Mutating a minibinder against a mycobacterial glycoside hydrolase

The target is a glycoside hydrolase from Mycobacteriaceae.

Target sequence: MVALSSPTAQYRSVPADDGLRLAASRSMHRTLDAALPTTVGSETGMQVKTILVARAVSAIFPEIQRIGGVRPDALRWHPDGLAVDVMIPDYNSPEGIALGDAIVAFALSNAERLGVAHVIWRQTMYPTHGAPHGMTDLGSDNANHYNHVHIATLGGGYPAGPVYLG

Starting binder sequence: GEEEKKAKEKKLASQKMLDFEIIFIESFNEMVRKGIEPDEKFLEKAIEEAEKFLDEKVKSEELKKELREKQTKKFEKLFESMMKEAKQ

Predicted complex (target, then binder):
Amino acid sequence: MVALSSPTAQYRSVPADDGLRLAASRSMHRTLDAALPTTVGSETGMQVKTILVARAVSAIFPEIQRIGGVRPDALRWHPDGLAVDVMIPDYNSPEGIALGDAIVAFALSNAERLGVAHVIWRQTMYPTHGAPHGMTDLGSDNANHYNHVHIATLGGGYPAGPVYLG
Amino acid sequence: GEEEKKAKEKKLASQKMLDFEIIFIESFNEMVRKGIEPDEKFLEKAIEEAEKFLDEKVKSEELKKELREKQTKKFEKLFESMMKEAKQ
Repeated sequence: MVALSSPTAQYRSVPADDGLRLAASRSMHRTLDAALPTTVGSETGMQVKTILVARAVSAIFPEIQRIGGVRPDALRWHPDGLAVDVMIPDYNSPEGIALGDAIVAFALSNAERLGVAHVIWRQTMYPTHGAPHGMTDLGSDNANHYNHVHIATLGGGYPAGPVYLG
Repeated sequence: GEEEKKAKEKKLASQKMLDFEIIFIESFNEMVRKGIEPDEKFLEKAIEEAEKFLDEKVKSEELKKELREKQTKKFEKLFESMMKEAKQ
């Protein structure tokens, strides 16, 4: 930890944005009004709060190269645009684990403003209210969420216009 | 072949059981947030829904028995720990 412990957001004079304040020393790399970069993922089919979560994670955690969104699933979260899979590079390395932990902390600390419903990371379900709970072992890193952080949201409806953190 | 079909069935069924765990946790916490105390009927309904899925969608009797036992024990453990947490 070097002399960079000061929040970078203070240097950029970014208005008080709860999504940035709890990113712990990280500076925002893109505005939250800008669409998710197509090299990272697609907002197609995502509800408003899910879009905001995806954008916030991408803007604050530049290590993230892929964020999955809408996909077929047995439950409504991903098909209804209510969840993202934040893929973690080198997910079993100390750096990967720390990155996933930081994303979990960010999502939970901003849950009310971003509309987070729950987070799943490394075989653990983190509700926004109550204690985290270990989940049943499903026999693979992907199924146990070791290679990604799953963030579910309260949705907020599908966008009819520009999406912003409000 | 037959082993590949069993492995695919196990993967799909196991993922659905995980989804039931998520629903269990969120539904429990939502009831508590609304001032409704979850009880044994809540637990029984969760077990019944998972058993209904297994009876309808899982052909392998060995897999069905395995998943039923694991899921029931998991729900009971979750219920016990979450009830204790809610009373603190």

All structures and binding effects here are model predictions, and experiments might show something different.

The first candidate is I25->V, in the binder's first helix, where isoleucine packs against target M125, P127 and H133. Predicted affinity falls, and the starting design remains the incumbent. The complex cannot be modelled with confidence, but valine is one carbon shorter and probably fills this patch less well.

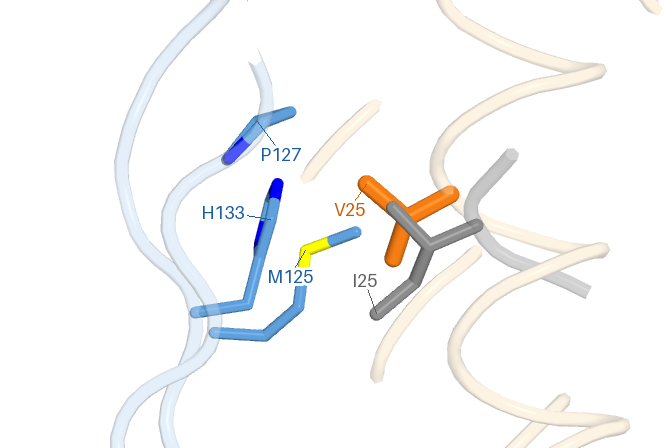
I25->V beside target M125, P127 and H133, with the old side chain in gray, the new one in orange and target residues in blue. Throughout, dashed lines are the polar contacts of just the one model drawn; the description keeps to bonds found in a majority of the models.

E21->I replaces a first-helix glutamate that rests on target T136 and hydrogen bonds to both its backbone and its side chain. The candidate is predicted to bind far more weakly and is dropped. No reliable pose emerges. Isoleucine's side chain cannot form either hydrogen bond, which likely accounts for the loss.

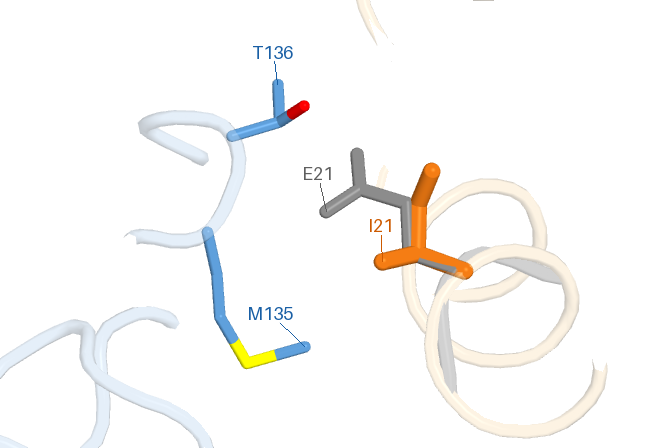
E21->I near target M135 and T136, with the variant overlaid on the earlier pose.

K10->L + L18->E changes two first-helix positions. K10 has no steady target contact, while L18 packs against target M135 and L138. The pair is expected to enhance affinity, and this candidate becomes the incumbent. L10 stays off the target, but E18 keeps the L138 contact and adds packing and a hydrogen bond with target H145. Binder Q15 also gains a hydrogen bond to target D73. Glutamate plausibly suits a spot bordered by both leucine and histidine, although neither mutation is tested alone.

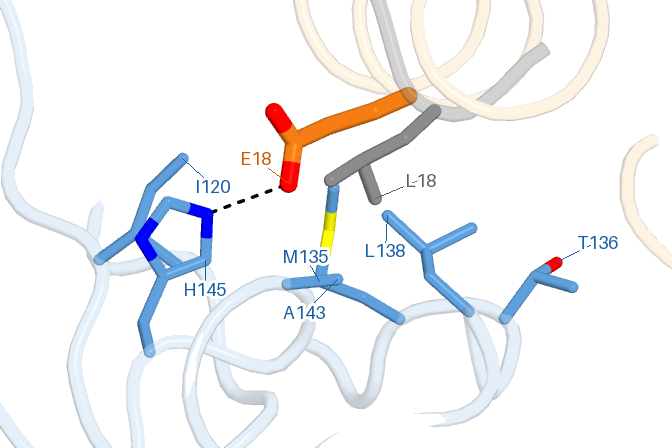
L18->E among target M135, L138, A143 and H145.

In the third helix, E85->D shortens a side chain that packs on target A131 and hydrogen bonds to its backbone. Predicted affinity drops, so E85 stays. Aspartate only grazes A131, and the distant bond from binder Q15 to target D73 disappears too. Since the charge is unchanged, reach seems to be the problem.

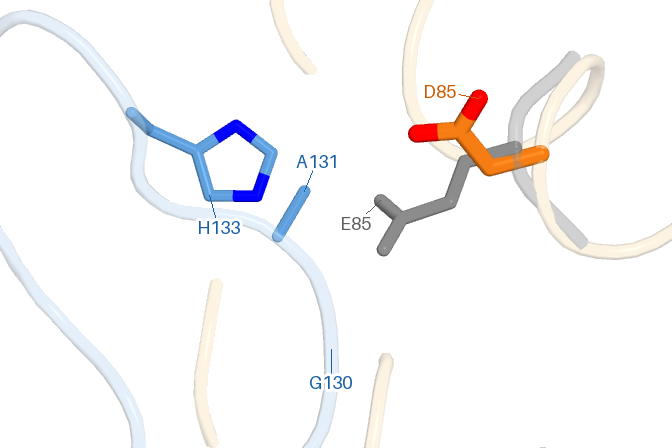
E85->D beside target G130, A131 and H133.

Next comes D19->L + R33->N, both in the first helix. In the incumbent, D19 packs on target L75 and hydrogen bonds to W77, while R33 has no steady partner. Weaker binding is predicted, and neither mutation is kept. L19 packs on both L75 and W77 without the hydrogen bond, N33 makes no lasting contact, and binder E21 gains packing on target T136. Position 19 may prefer a polar residue, but R33->N could also be responsible.

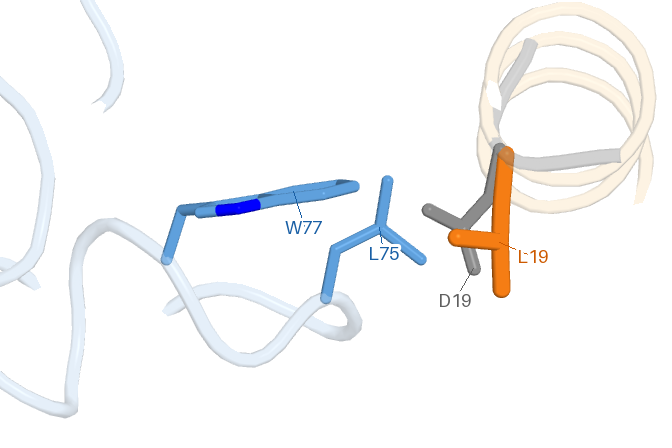
D19->L with target L75 and W77.

I25->Y + E85->H puts rings in place of the isoleucine on target M125, P127 and H133 and the glutamate on A131. Predicted affinity falls sharply, and the incumbent stands. With no trustworthy pose, the cause is uncertain: tyrosine may crowd the patch, or histidine may be a poor substitute at the A131 backbone.

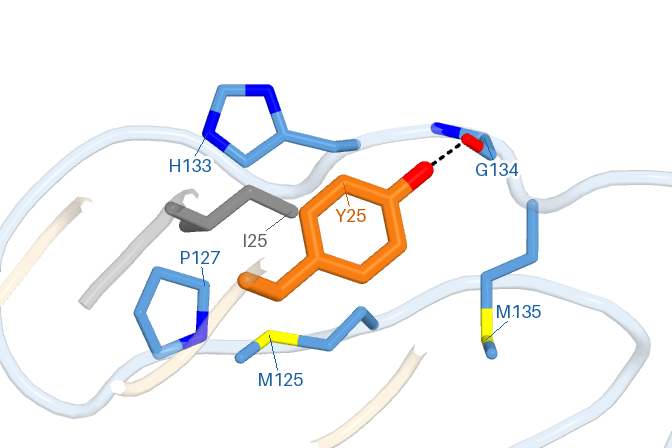
I25->Y near target M125, P127, H133 and M135.

I25->G + E26->F alters the same isoleucine and its neighbor, which hydrogen bonds to target H118 and packs on M125, both in strands. This is expected to reduce affinity greatly and is discarded. The binder's placement is again uncertain. Glycine removes the packing side chain and tends to destabilize helices, while phenylalanine cannot replace glutamate's hydrogen bond, so either could be at fault.

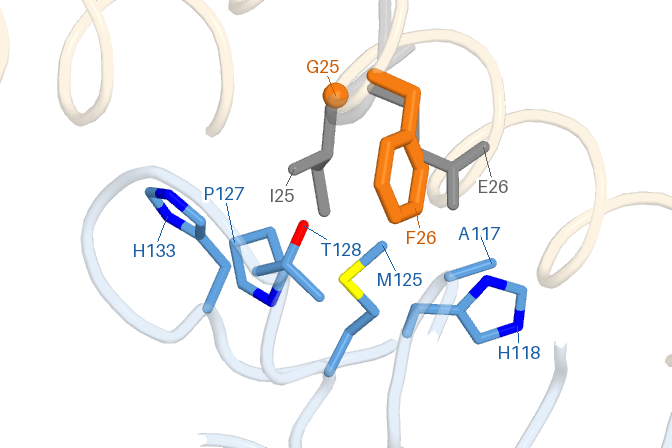
I25->G + E26->F near target H118, M125, P127 and H133, with the variant overlaid on the earlier pose.

I25->V + N29->L pairs the earlier valine with a change one turn along the helix, where asparagine hydrogen bonds to the backbone of target H129. Much weaker binding is predicted, and the incumbent is retained. There is no dependable pose to inspect. Valine alone was already unfavorable in the starting design, and leucine's inability to bond to the loop may add to the cost.

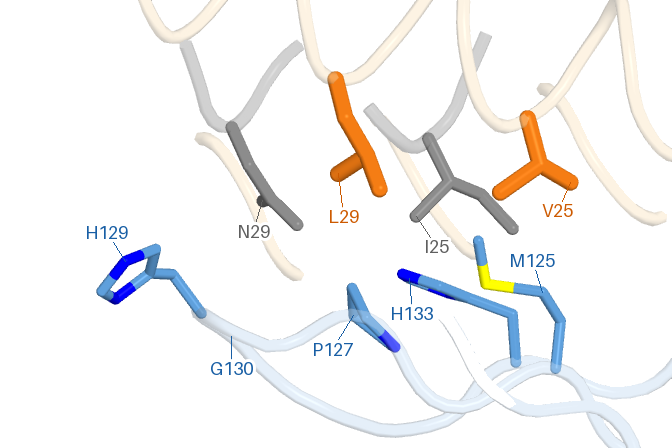
I25->V + N29->L beside target M125, P127, H129 and H133.

S81->E lengthens a third-helix residue that only brushes target H133. Predicted affinity rises, making this the new incumbent. E81 hydrogen bonds to H133, binder E85 now does too, and binder E18 gains packing on target M135. The longer side chain apparently bridges a gap that serine could not.

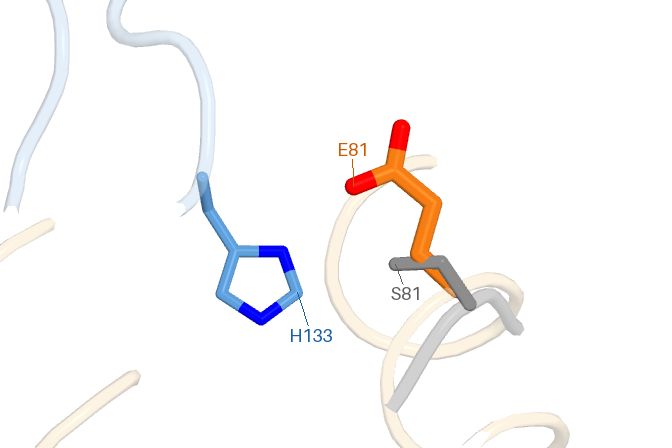
S81->E next to target H133.

D19->E adds one carbon to the residue that contacts target L75 and hydrogen bonds to W77. Predicted affinity is essentially unchanged, so D19 stays. E19 packs on both residues but lacks the hydrogen bond, and binder E18 loses its packing on target H145. The W77 bond therefore looks dispensable, and its loss alone probably does not explain the earlier candidate containing D19->L.

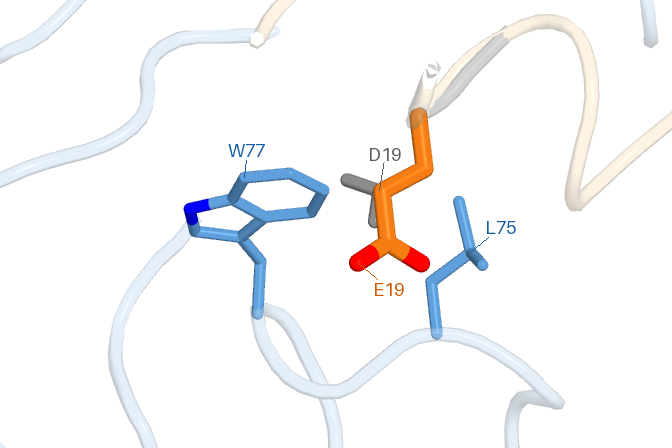
D19->E with target L75 and W77.

In Q15->E + E26->L, the first-helix glutamine being replaced hydrogen bonds to target D73 and packs on L75, and the glutamate engages H118 and M125. The candidate is predicted to bind far more weakly and is set aside. The pose shifts, E15 lies close to the similarly charged D73, and L26 keeps only the M125 packing. Charge repulsion and the missing H118 bond are both plausible causes.

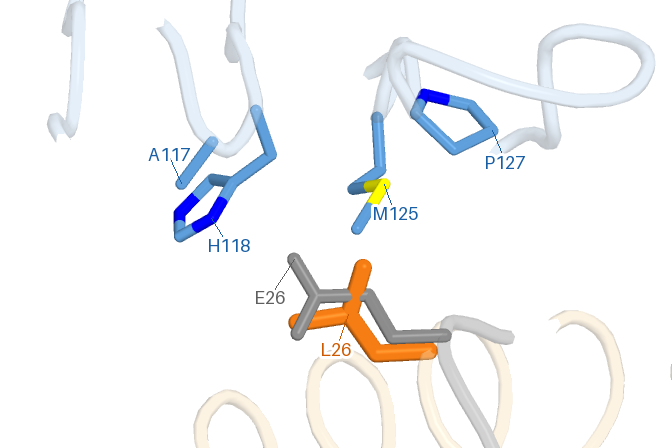
E26->L near target A117, H118, M125 and P127.

N29->Y replaces the asparagine bonded to the backbone of target H129. Tighter binding is predicted, and the candidate takes over as incumbent. Tyrosine packs along target P127, H129, G130, A131 and H133, and hydrogen bonds to H133 and the A131 backbone. Binder I22 gains packing on target M135, and binder E85 packs on A131 while losing its H133 bond. Binder K70 loses a bond to the target D137 backbone, and binder E18 loses packing on H145. A broad ring with a polar tip seems to cover this loop well enough to outweigh those losses.

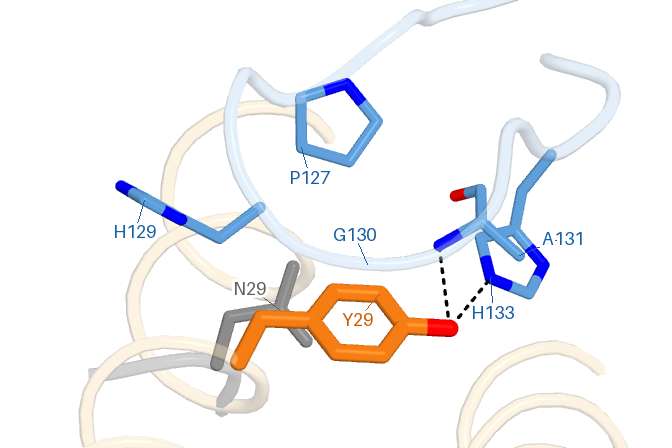
N29->Y with target P127, H129, G130, A131 and H133.

S14->A + K65->E involves a first-helix serine that skims target L138 and a third-helix lysine with no steady contact. Predicted affinity holds about level, and the incumbent stays. A14 still only skims L138 and E65 finds no partner, consistent with both being peripheral.

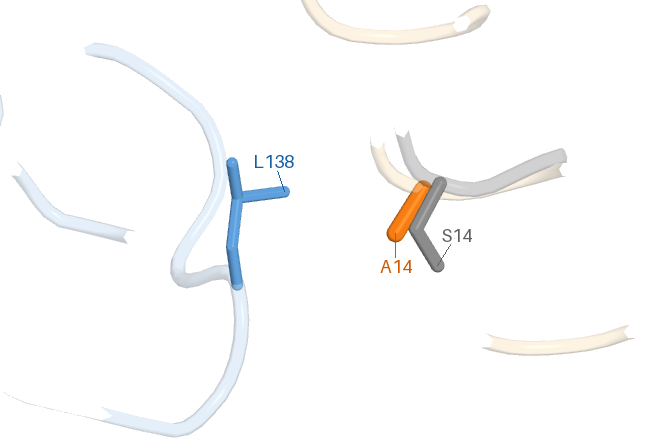
S14->A near target L138.

Q15->L + E81->K changes the glutamine on target D73 and L75 and the glutamate bonded to H133. The pair is expected to reduce affinity severely and is not adopted. The modelled pose is unreliable. Leucine cannot hydrogen bond to D73, and lysine reverses the charge beside H133, but their effects cannot be separated.

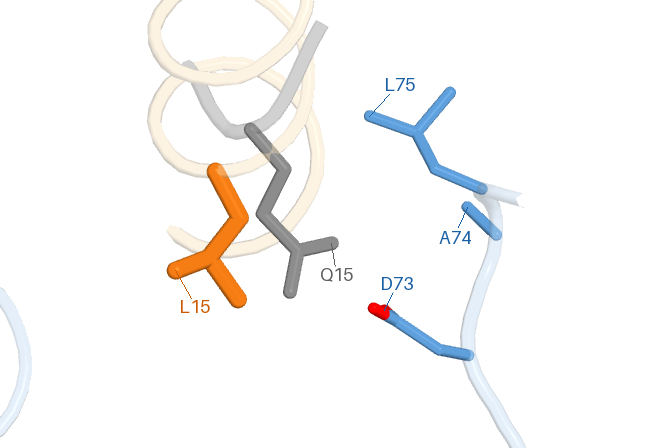
Q15->L beside target D73, A74 and L75.

Q15->A + I25->V trims that glutamine along with the isoleucine on target M125, P127 and H133. Predicted affinity falls steeply, leaving the incumbent in place. A15 keeps L75 but loses the D73 bond, V25 keeps M125 and P127 but misses H133, and binder I22 loses target M135. This supports the idea that valine is too short, though the missing D73 bond may contribute as well.

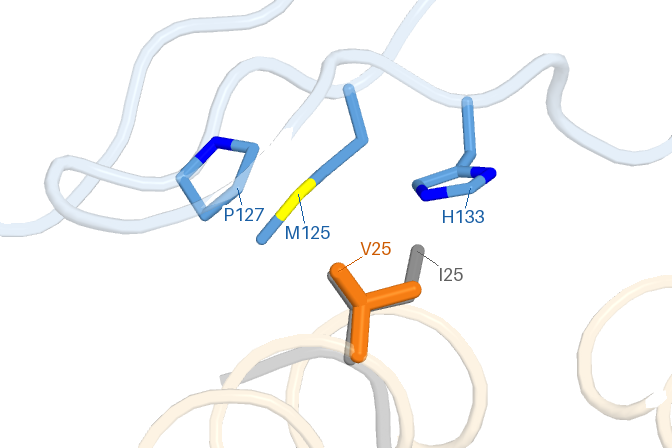
I25->V with target M125, P127 and H133.

E26->I + K74->L replaces the glutamate on target H118 and M125 and a third-helix lysine that hydrogen bonds to the G134 backbone and packs on M135. Far weaker binding is predicted, so both original residues stay. The binder adopts a different pose, with I26 against target L32, A56 and I60, and L74 just reaching R113. Exchanging two polar anchors for hydrophobic groups may remove what specifies the original site.

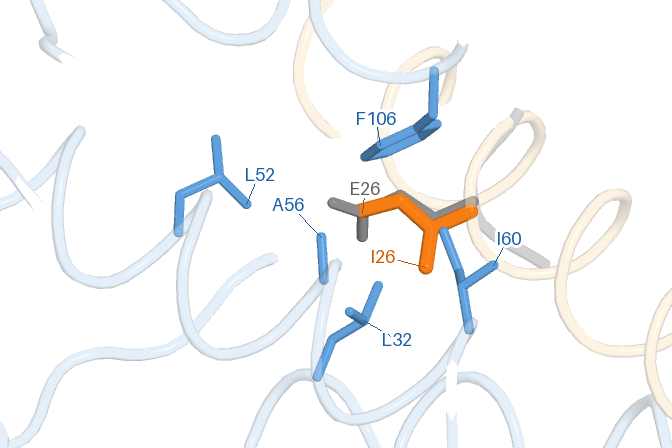
E26->I near target L32, A56 and I60, with the old binder overlaid on the new pose.

L67->F enlarges a third-helix residue that has no steady target contact. Little changes in predicted affinity, and L67 is retained. F67 also stays clear of the target. Binder M17 and E18 gain packing on target T136 and H145, respectively, with no evident benefit.

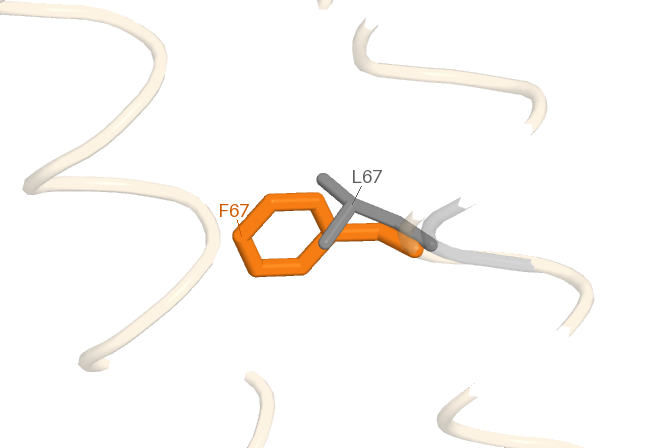
L67->F, with no target residue close enough to draw.

Q71->G removes another third-helix side chain without a steady target partner. The candidate is predicted to bind about as well as the incumbent, which remains. G71 makes no lasting contact either, and glycine's usual cost to a helix does not show here.

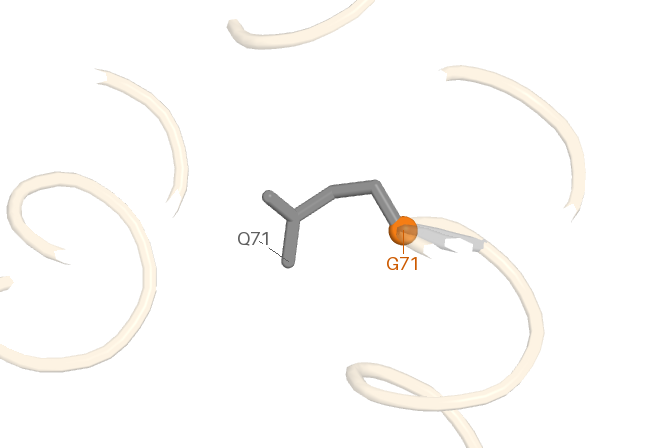
Q71->G, with no target residue near enough to show.

The best design overall carries K10->L + L18->E + N29->Y + S81->E. It has a confidently modelled interface and is predicted to bind far more tightly than the starting design.

Final binder sequence: GEEEKKAKELKLASQKMEDFEIIFIESFYEMVRKGIEPDEKFLEKAIEEAEKFLDEKVKSEELKKELREKQTKKFEKLFEEMMKEAKQ

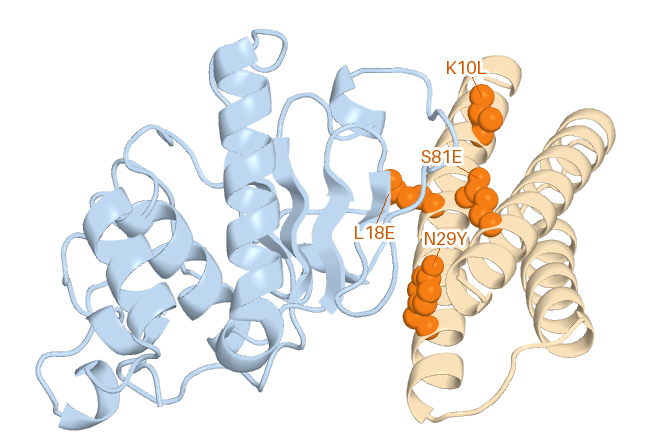
The whole final complex, with the target in pale blue, the binder in pale orange and side chains that differ from the start as orange spheres.

The predictions favor a hydrophobic center ringed by hydrogen bonding side chains. At the center, binder I22 packs on target H118, I120, M125 and M135, though it was never varied. Binder I25 covers target M125, P127 and H133, and every candidate that changed it lost predicted affinity. The target loop from P127 to H133 favors tyrosine at binder position 29 and the reach of glutamate at 81 and, at least before Y29 arrives, at 85. Binder L78 and M82 also pack against target H133.

Around this center, the clearest polar need is binder E21 at target T136. Evidence from paired mutations also favors keeping binder Q15 at target D73, E18 at H145, E26 at H118 and K74 at the G134 backbone. Binder position 19 accepts either acidic residue, and the changes tried at 14, 65, 67 and 71 make little difference. The predictions argue against resizing I25, replacing the polar anchors with hydrophobic residues, or placing a negative charge beside target D73.